Mutations in a minibinder against a KTSC domain protein

The target was a KTSC domain-containing protein from Peptoniphilaceae, possibly a single domain of a longer chain. Its site consisted mostly of strands, with adjoining loop and helix residues, and mixed acidic side chains with nonpolar ones.

Target sequence: MSNYNLENFKEDIKANREFEFSYHDKMYSLTFSKEGYIFTDICGKKDLVFNSYADLLNYTKIEGKNIEEIISEKLYDDLSVY

Starting binder, 70 residues: NMTLAELVALFARAFGKENPENAEEGERLAKEAPPVETLRWMIGKAKSERMRRRLEFALRWVEKKEEKAQ

Computed backbone of the complex, before any changes:
């Protein structure tokens, strides 16, 4: 997604779309299910569950960066939105 | 940290839930076959576009990882 910006991300978050992205050789996902909104460090086998994507984004950091920063500044190596 | 084989096994388990007739073979391949070959096999068998796209994302990641190991 060569022109994916912060507003696109916010729209996809509101639409409850799901995400997979890679950053510094690790894979992460943002998903949702009946258990809640889930941030997953896929390579580390670790999940954090929140009541909303808003809470997920507010409290989750990867190497000191929030996910909105990683997406908006295009720091990821690859991104897929579903 | 997860090995490539363990990562592919994670995707094989998800694949097998939507593709029960191929679930056992997918998990066997994840343990015994090269990661790229296993992912490509599962992509060819995937029943949904969502699963196919997730497996293709994993394949790109594994391919990039193997290129860096060169």
């Amino acid at each position: 997604m060569s022109n994916y910006n912060l507003e696109n991300f916010k729209e996809d978050i509101k639409a409850n779309r799901e995400f997979e992205f890679s950053y510094h050789d690790k894979m992460y996902s943002l998903t949702f299910s009946k258990e809640g909104y889930i941030f997953t460090d896929i390579c580390g086998k670790k999940d954090l569950v929140f009541n909303s994507y808003a809470d997920l984004l507010n409290y989750t950091k990867i190497e000191g960066k929030n996910i909105e920063e990683i997406i908006s500044e295009k720091l990821y190596d690859d991104l897929s939105v579903y | 940290n997860m090995t490539l084989a363990e990562l592919v096994a994670l995707f094989a388990r998800a694949f097998g839930k939507e593709n029960p007739e191929n679930a056992e073979e997918g998990e066997r391949l994840a343990k015994e076959a090269p990661p790229v070959e296993t992912l490509r096999w599962m992509i060819g068998k995937a029943k949904s576009e969502r699963m196919r796209r997730r497996l293709e994302f994993a394949l790109r990641w594994v391919e990039k990882k193997e290129e860096k190991a060169q």

All structures and outcomes here came from computational prediction, and none was measured. In the starting model, the binder's fourth helix supplied most of the contacting residues, joined by the first helix and the N-terminal loop. Each candidate was made from, and compared with, the best design so far.

Phe57Gly, in the binder's fourth helix, was predicted to weaken binding greatly. The phenyl ring had rested against target Glu20, Phe21, Met27, Asp78 and Leu79, and without it no reliable complex emerged. Glycine probably left that surface uncovered and may also have loosened the helix.

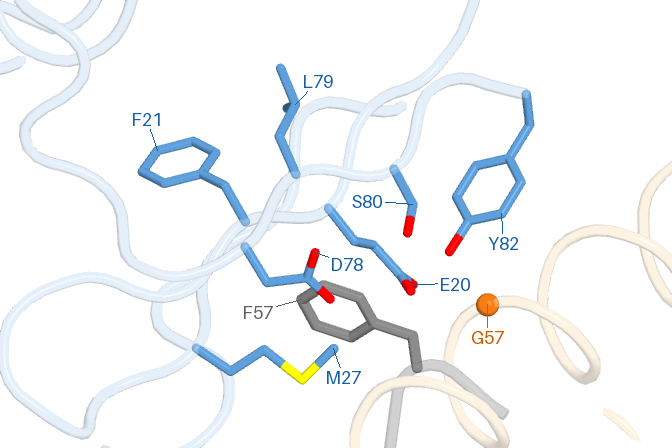
Phe57Gly near target Glu20, Phe21, Met27 and Asp78, with the old side chain gray, the new residue orange and target residues blue. In every panel, a dashed line is a polar contact in that particular model; some don't hold up in repeat predictions, and the text doesn't count them.

Arg60His, a turn further along, weakened predicted binding. Arginine had formed a salt bridge with target Asp78 and a hydrogen bond to Ser80. The mutant's placement was uncertain, but histidine, shorter and mostly neutral, seemed unlikely to preserve both.

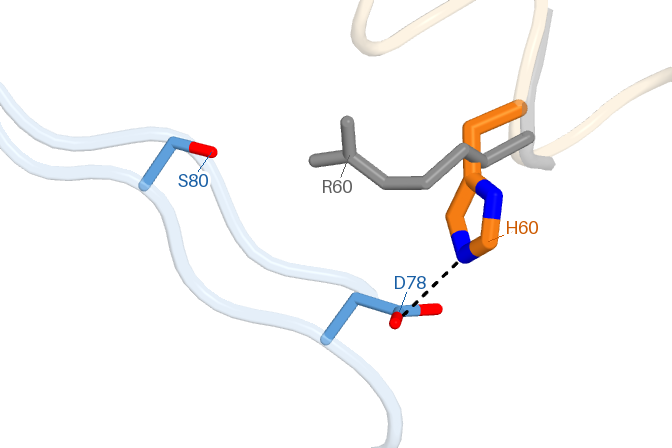
Arg60His beside target Asp78 and Ser80.

Arg60Lys was also predicted to weaken binding, and gave no dependable pose. Since lysine kept the positive charge, the result suggested that target Asp78 and Ser80 favored arginine's longer reach and forked hydrogen-bonding group.

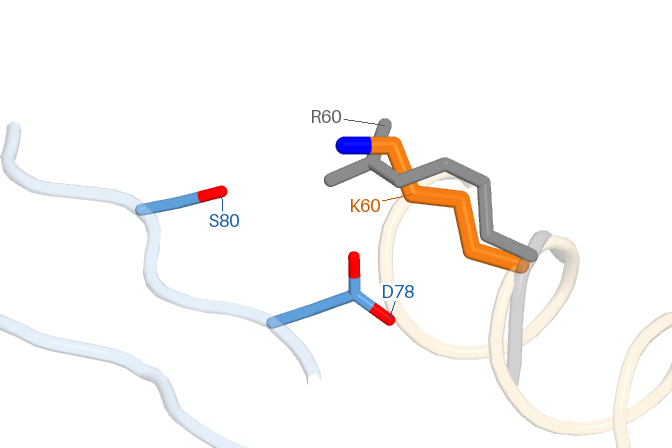
Arg60Lys beside target Asp78 and Ser80.

Asn1Gln, at the binder's N terminus, left predicted binding about the same and was not kept. Either amide residue only grazed target Cys43, so the extra length apparently had little to act on.

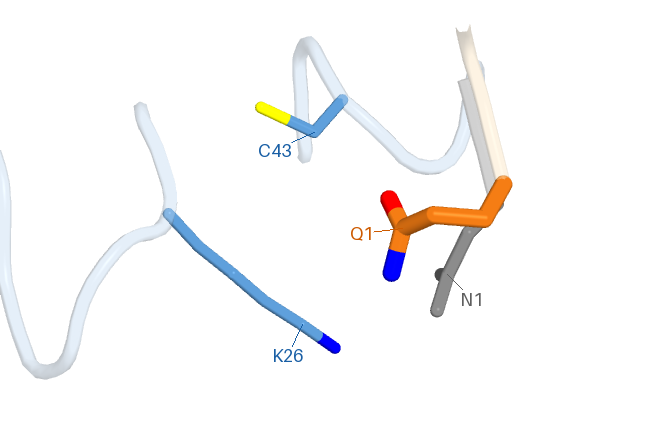
Asn1Gln near target Lys26 and Cys43.

For Met2Trp/Arg60Lys, the prediction was weaker binding. Binder Met2, in the N-terminal loop, had lain against target Cys43 and Lys45 and shared a backbone hydrogen bond with Cys43. The double mutant could not be placed reliably. Because Arg60Lys was unfavorable alone, the effect of tryptophan remained unclear, beyond its failure to compensate.

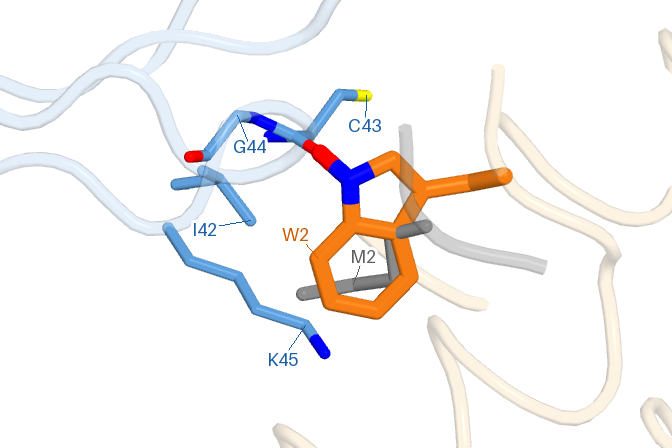
Met2Trp beside target Ile42, Cys43, Gly44 and Lys45.

Phe57Tyr was predicted to weaken binding, though less severely than glycine. No trustworthy pose showed where the added hydroxyl went. The ring may have retained some packing while its polar tip fitted poorly near target Glu20, Phe21 and Met27.

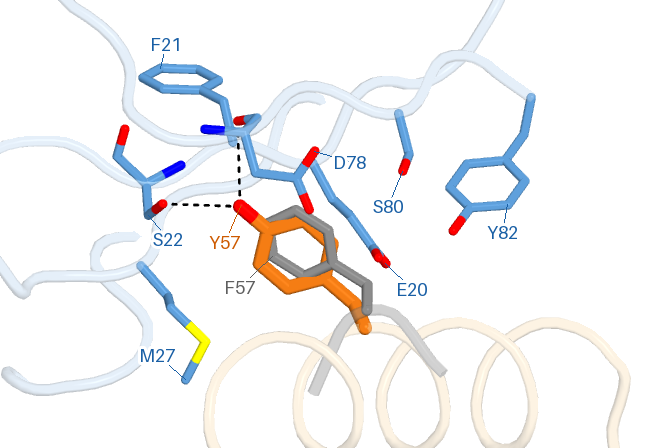
Phe57Tyr among target Glu20, Phe21, Ser22, Met27 and Asp78.

With Phe57Thr, modelled binding weakened sharply and the binder's position became uncertain. A small, partly polar side chain probably could not span the surface from target Met27 to Asp78 as the ring had.

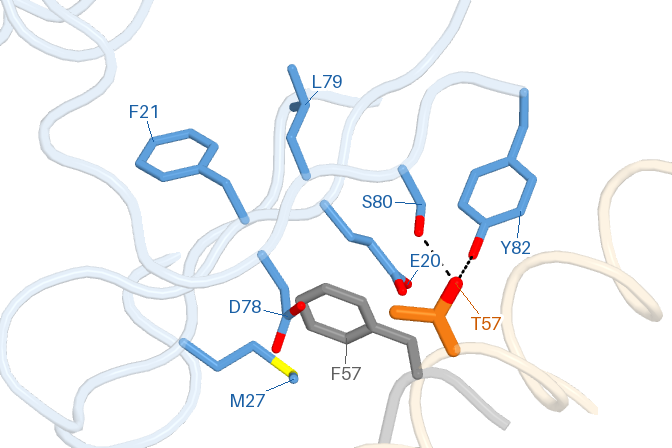
Phe57Thr among target Glu20, Phe21, Met27 and Asp78.

Phe57Ile likewise brought a large predicted loss of binding, with no convincing complex. Isoleucine is strongly hydrophobic, so the position appeared to need the size and flat shape of a ring as well as nonpolar character.

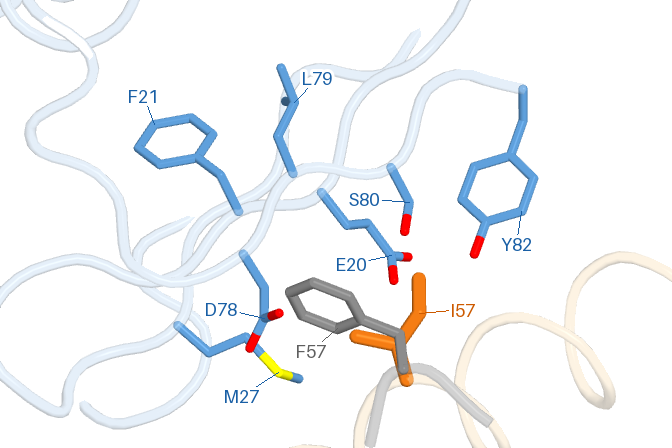
Phe57Ile among target Glu20, Phe21, Met27 and Leu79.

Trp61Ser, in the fourth helix, was predicted to weaken binding. The indole had covered target Asp25, Met27 and Cys43. Serine was presumably too small to replace it, although the mutant's pose was too uncertain to inspect.

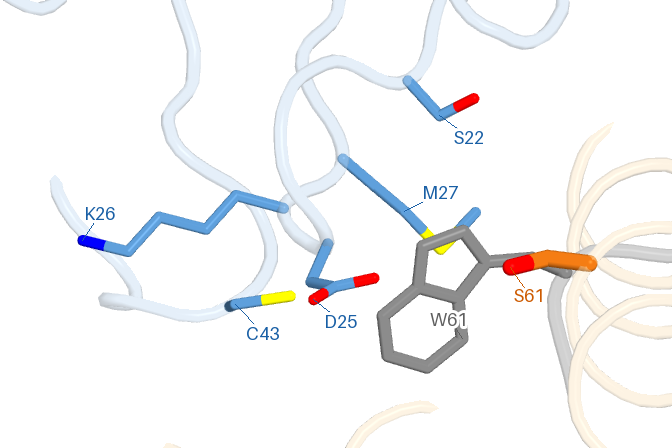
Trp61Ser near target Asp25, Met27 and Cys43.

Leu7Ile, in the first helix, was predicted to strengthen binding greatly. Leucine had touched target Met27, whereas isoleucine leaned on Cys43. Elsewhere, binder Trp61 gained a hydrogen bond to the backbone of target Asp25, and binder Phe57 lost contact with target Leu79. Moving the side chain's branch point may have let the helices settle more favorably, though these modest shifts did not fully explain so large a gain. The mutation was carried forward.

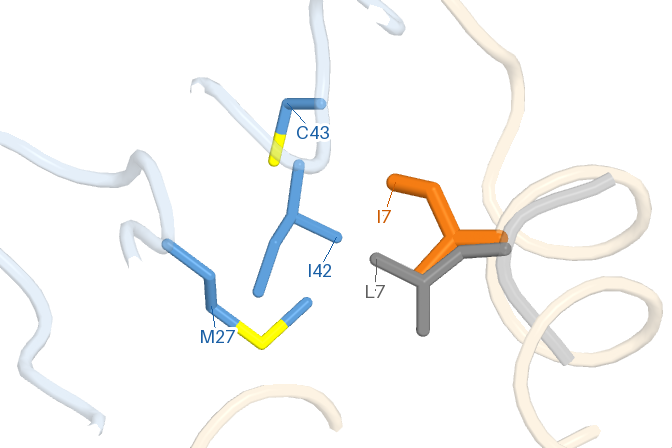
Leu7Ile near target Met27, Ile42 and Cys43.

Phe11Tyr, a turn along the same helix, strengthened predicted binding further. Packing against target Met27 gave way to a hydrogen bond with Glu20, whose carboxylate is a natural acceptor for a tyrosine hydroxyl. That bond apparently outweighed the loss of binder Ile7's contact with target Cys43 and binder Arg60's hydrogen bond to target Ser80. The best design so far became Leu7Ile/Phe11Tyr.

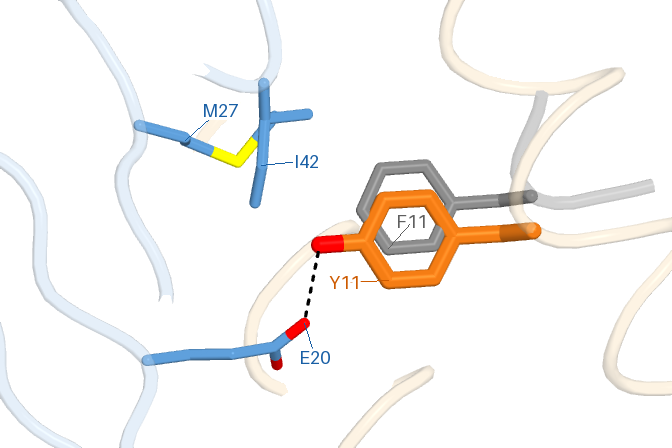
Phe11Tyr near target Glu20, Met27 and Ile42.

On this background, Phe57Ser was predicted to weaken binding severely. The ring had been contacting target Glu20, Phe21, Ser22, Met27, Asp78 and Ser80, and serine yielded no credible pose. The changes in the first helix had evidently not made this packing dispensable.

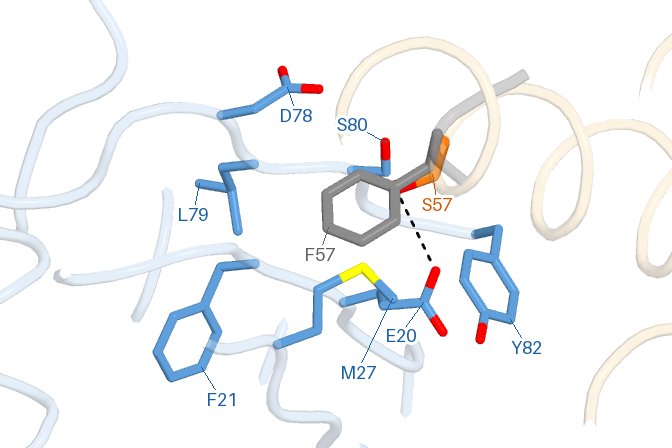
Phe57Ser among target Glu20, Phe21, Met27, Asp78 and Ser80.

Ala33Arg, in a binder loop, made no appreciable difference to predicted binding and was dropped. Neither residue engaged the target consistently, so the added positive charge probably found no acidic partner.

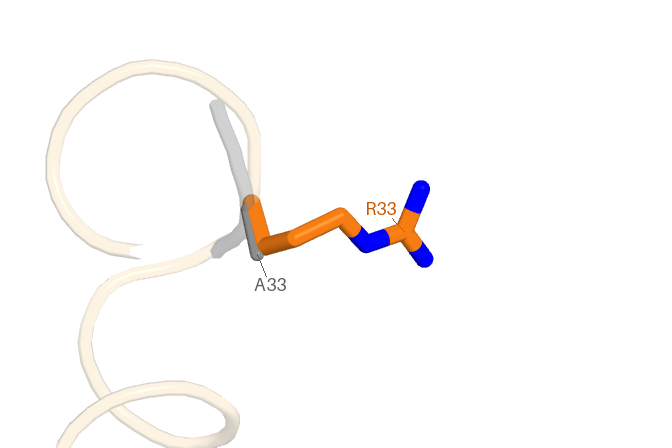
Ala33Arg, with no target residue close enough to be drawn.

Trp61Ser, now added to Leu7Ile/Phe11Tyr, greatly weakened computed binding and left the pose unresolved. By this stage tryptophan both covered target Asp25, Met27 and Cys43 and hydrogen-bonded to the Asp25 backbone. Having that bond to lose may explain why the same mutation cost more than before.

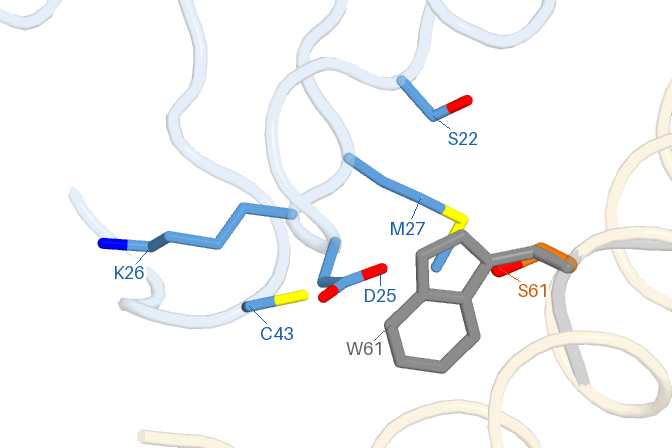
Trp61Ser laid onto the earlier design's pose, near target Asp25, Met27 and Cys43.

Lys65Met, late in the fourth helix, was predicted to strengthen binding. Lysine had only brushed target Asp25, while methionine packed against it, and binder Ile7 regained contact with target Cys43. Although lysine might seem the natural neighbor for an aspartate, it had formed no salt bridge, so trading its charge for packing probably cost little. Met65 joined Ile7 and Tyr11 in the best design so far.

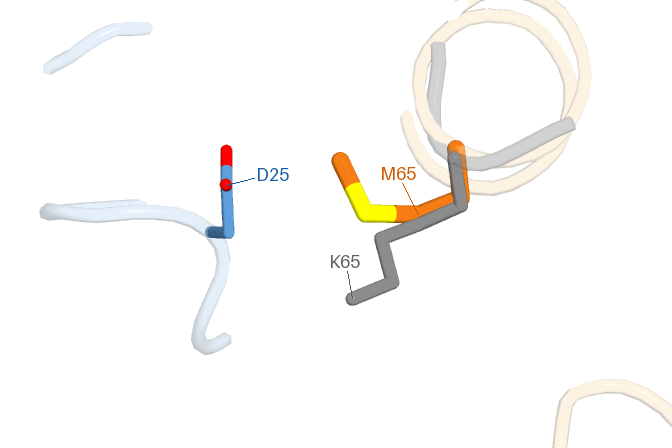
Lys65Met beside target Asp25.

Met2Leu/Arg53Lys, in the N-terminal loop and fourth helix, gave stronger predicted binding. Leucine kept methionine's contacts with target Cys43 and Lys45 and restored the backbone hydrogen bond with Cys43, which had lapsed since the start. Lysine, like arginine, lay against target Tyr82 and near the similarly charged Arg17, but lacked arginine's hydrogen bond to the Val81 backbone. A better seated loop was one possible explanation, but neither mutation was tried alone. Both were kept.

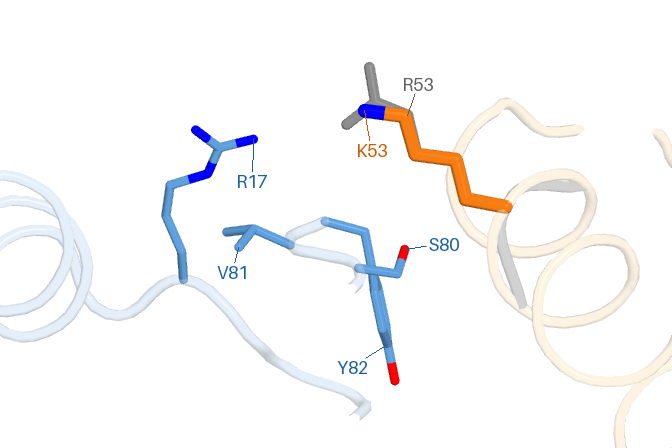
Arg53Lys near target Arg17, Val81 and Tyr82.

Trp61Glu was predicted to weaken binding greatly and was discarded. Glutamate touched target Ser22 and Met27 and hydrogen-bonded to Ser22, but gave up the indole's contacts with Asp25 and Cys43 and brought a negative charge close to Asp78. Binder Ile7, Phe57 and Met65 also lost contact with target Cys43, Ser22 and Asp25, respectively. Lost bulk probably mattered, as with serine, and repulsion may have added to the cost.

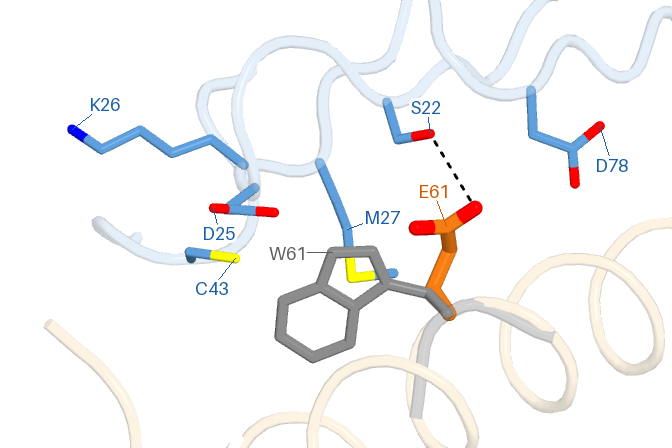
Trp61Glu among target Ser22, Asp25, Met27, Cys43 and Asp78.

The best design overall was Met2Leu/Leu7Ile/Phe11Tyr/Arg53Lys/Lys65Met. Its interface was modelled with confidence, and it was predicted to bind far more strongly than the start.

Final sequence: NLTLAEIVALYARAFGKENPENAEEGERLAKEAPPVETLRWMIGKAKSERMRKRLEFALRWVEKMEEKAQ

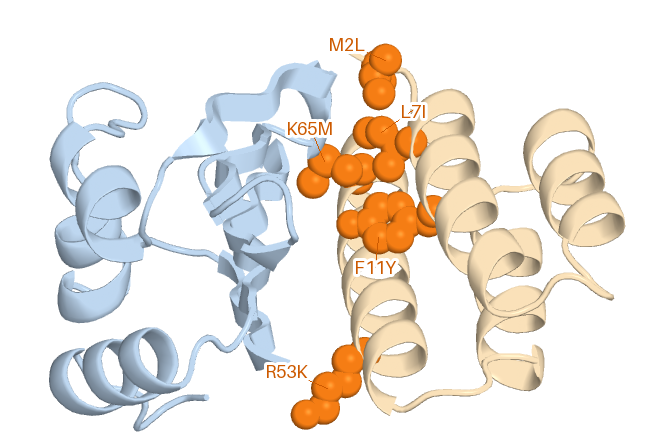
The final complex, with the target pale blue, the binder pale orange and side chains that differ from the start as orange spheres.

Against this target, the predictions favored an aromatic core on the binder's fourth helix: Phe57 across the strands around target Glu20 and Met27, and Trp61 over Met27 and Cys43 with a hydrogen bond to the Asp25 backbone. Beside it, binder Arg60 suited target Asp78 better than lysine or histidine did. Binder Arg50, Arg54, Lys64 and Lys68 formed further salt bridges with target Glu18, Glu20, Asp77 and Asp25, respectively, although these positions were never varied.

Around that core, the predictions preferred branched, nonpolar Ile7 against target Met27 and Cys43, the Tyr11 hydroxyl toward target Glu20, and uncharged Met65 against target Asp25. Binder Leu2 and Lys53 were supported only as a pair. The models argued against shrinking either core aromatic, adding a hydroxyl to Phe57, or placing an acid at position 61, and showed no benefit from the mutations at positions 1 and 33, which had little or no contact with the target.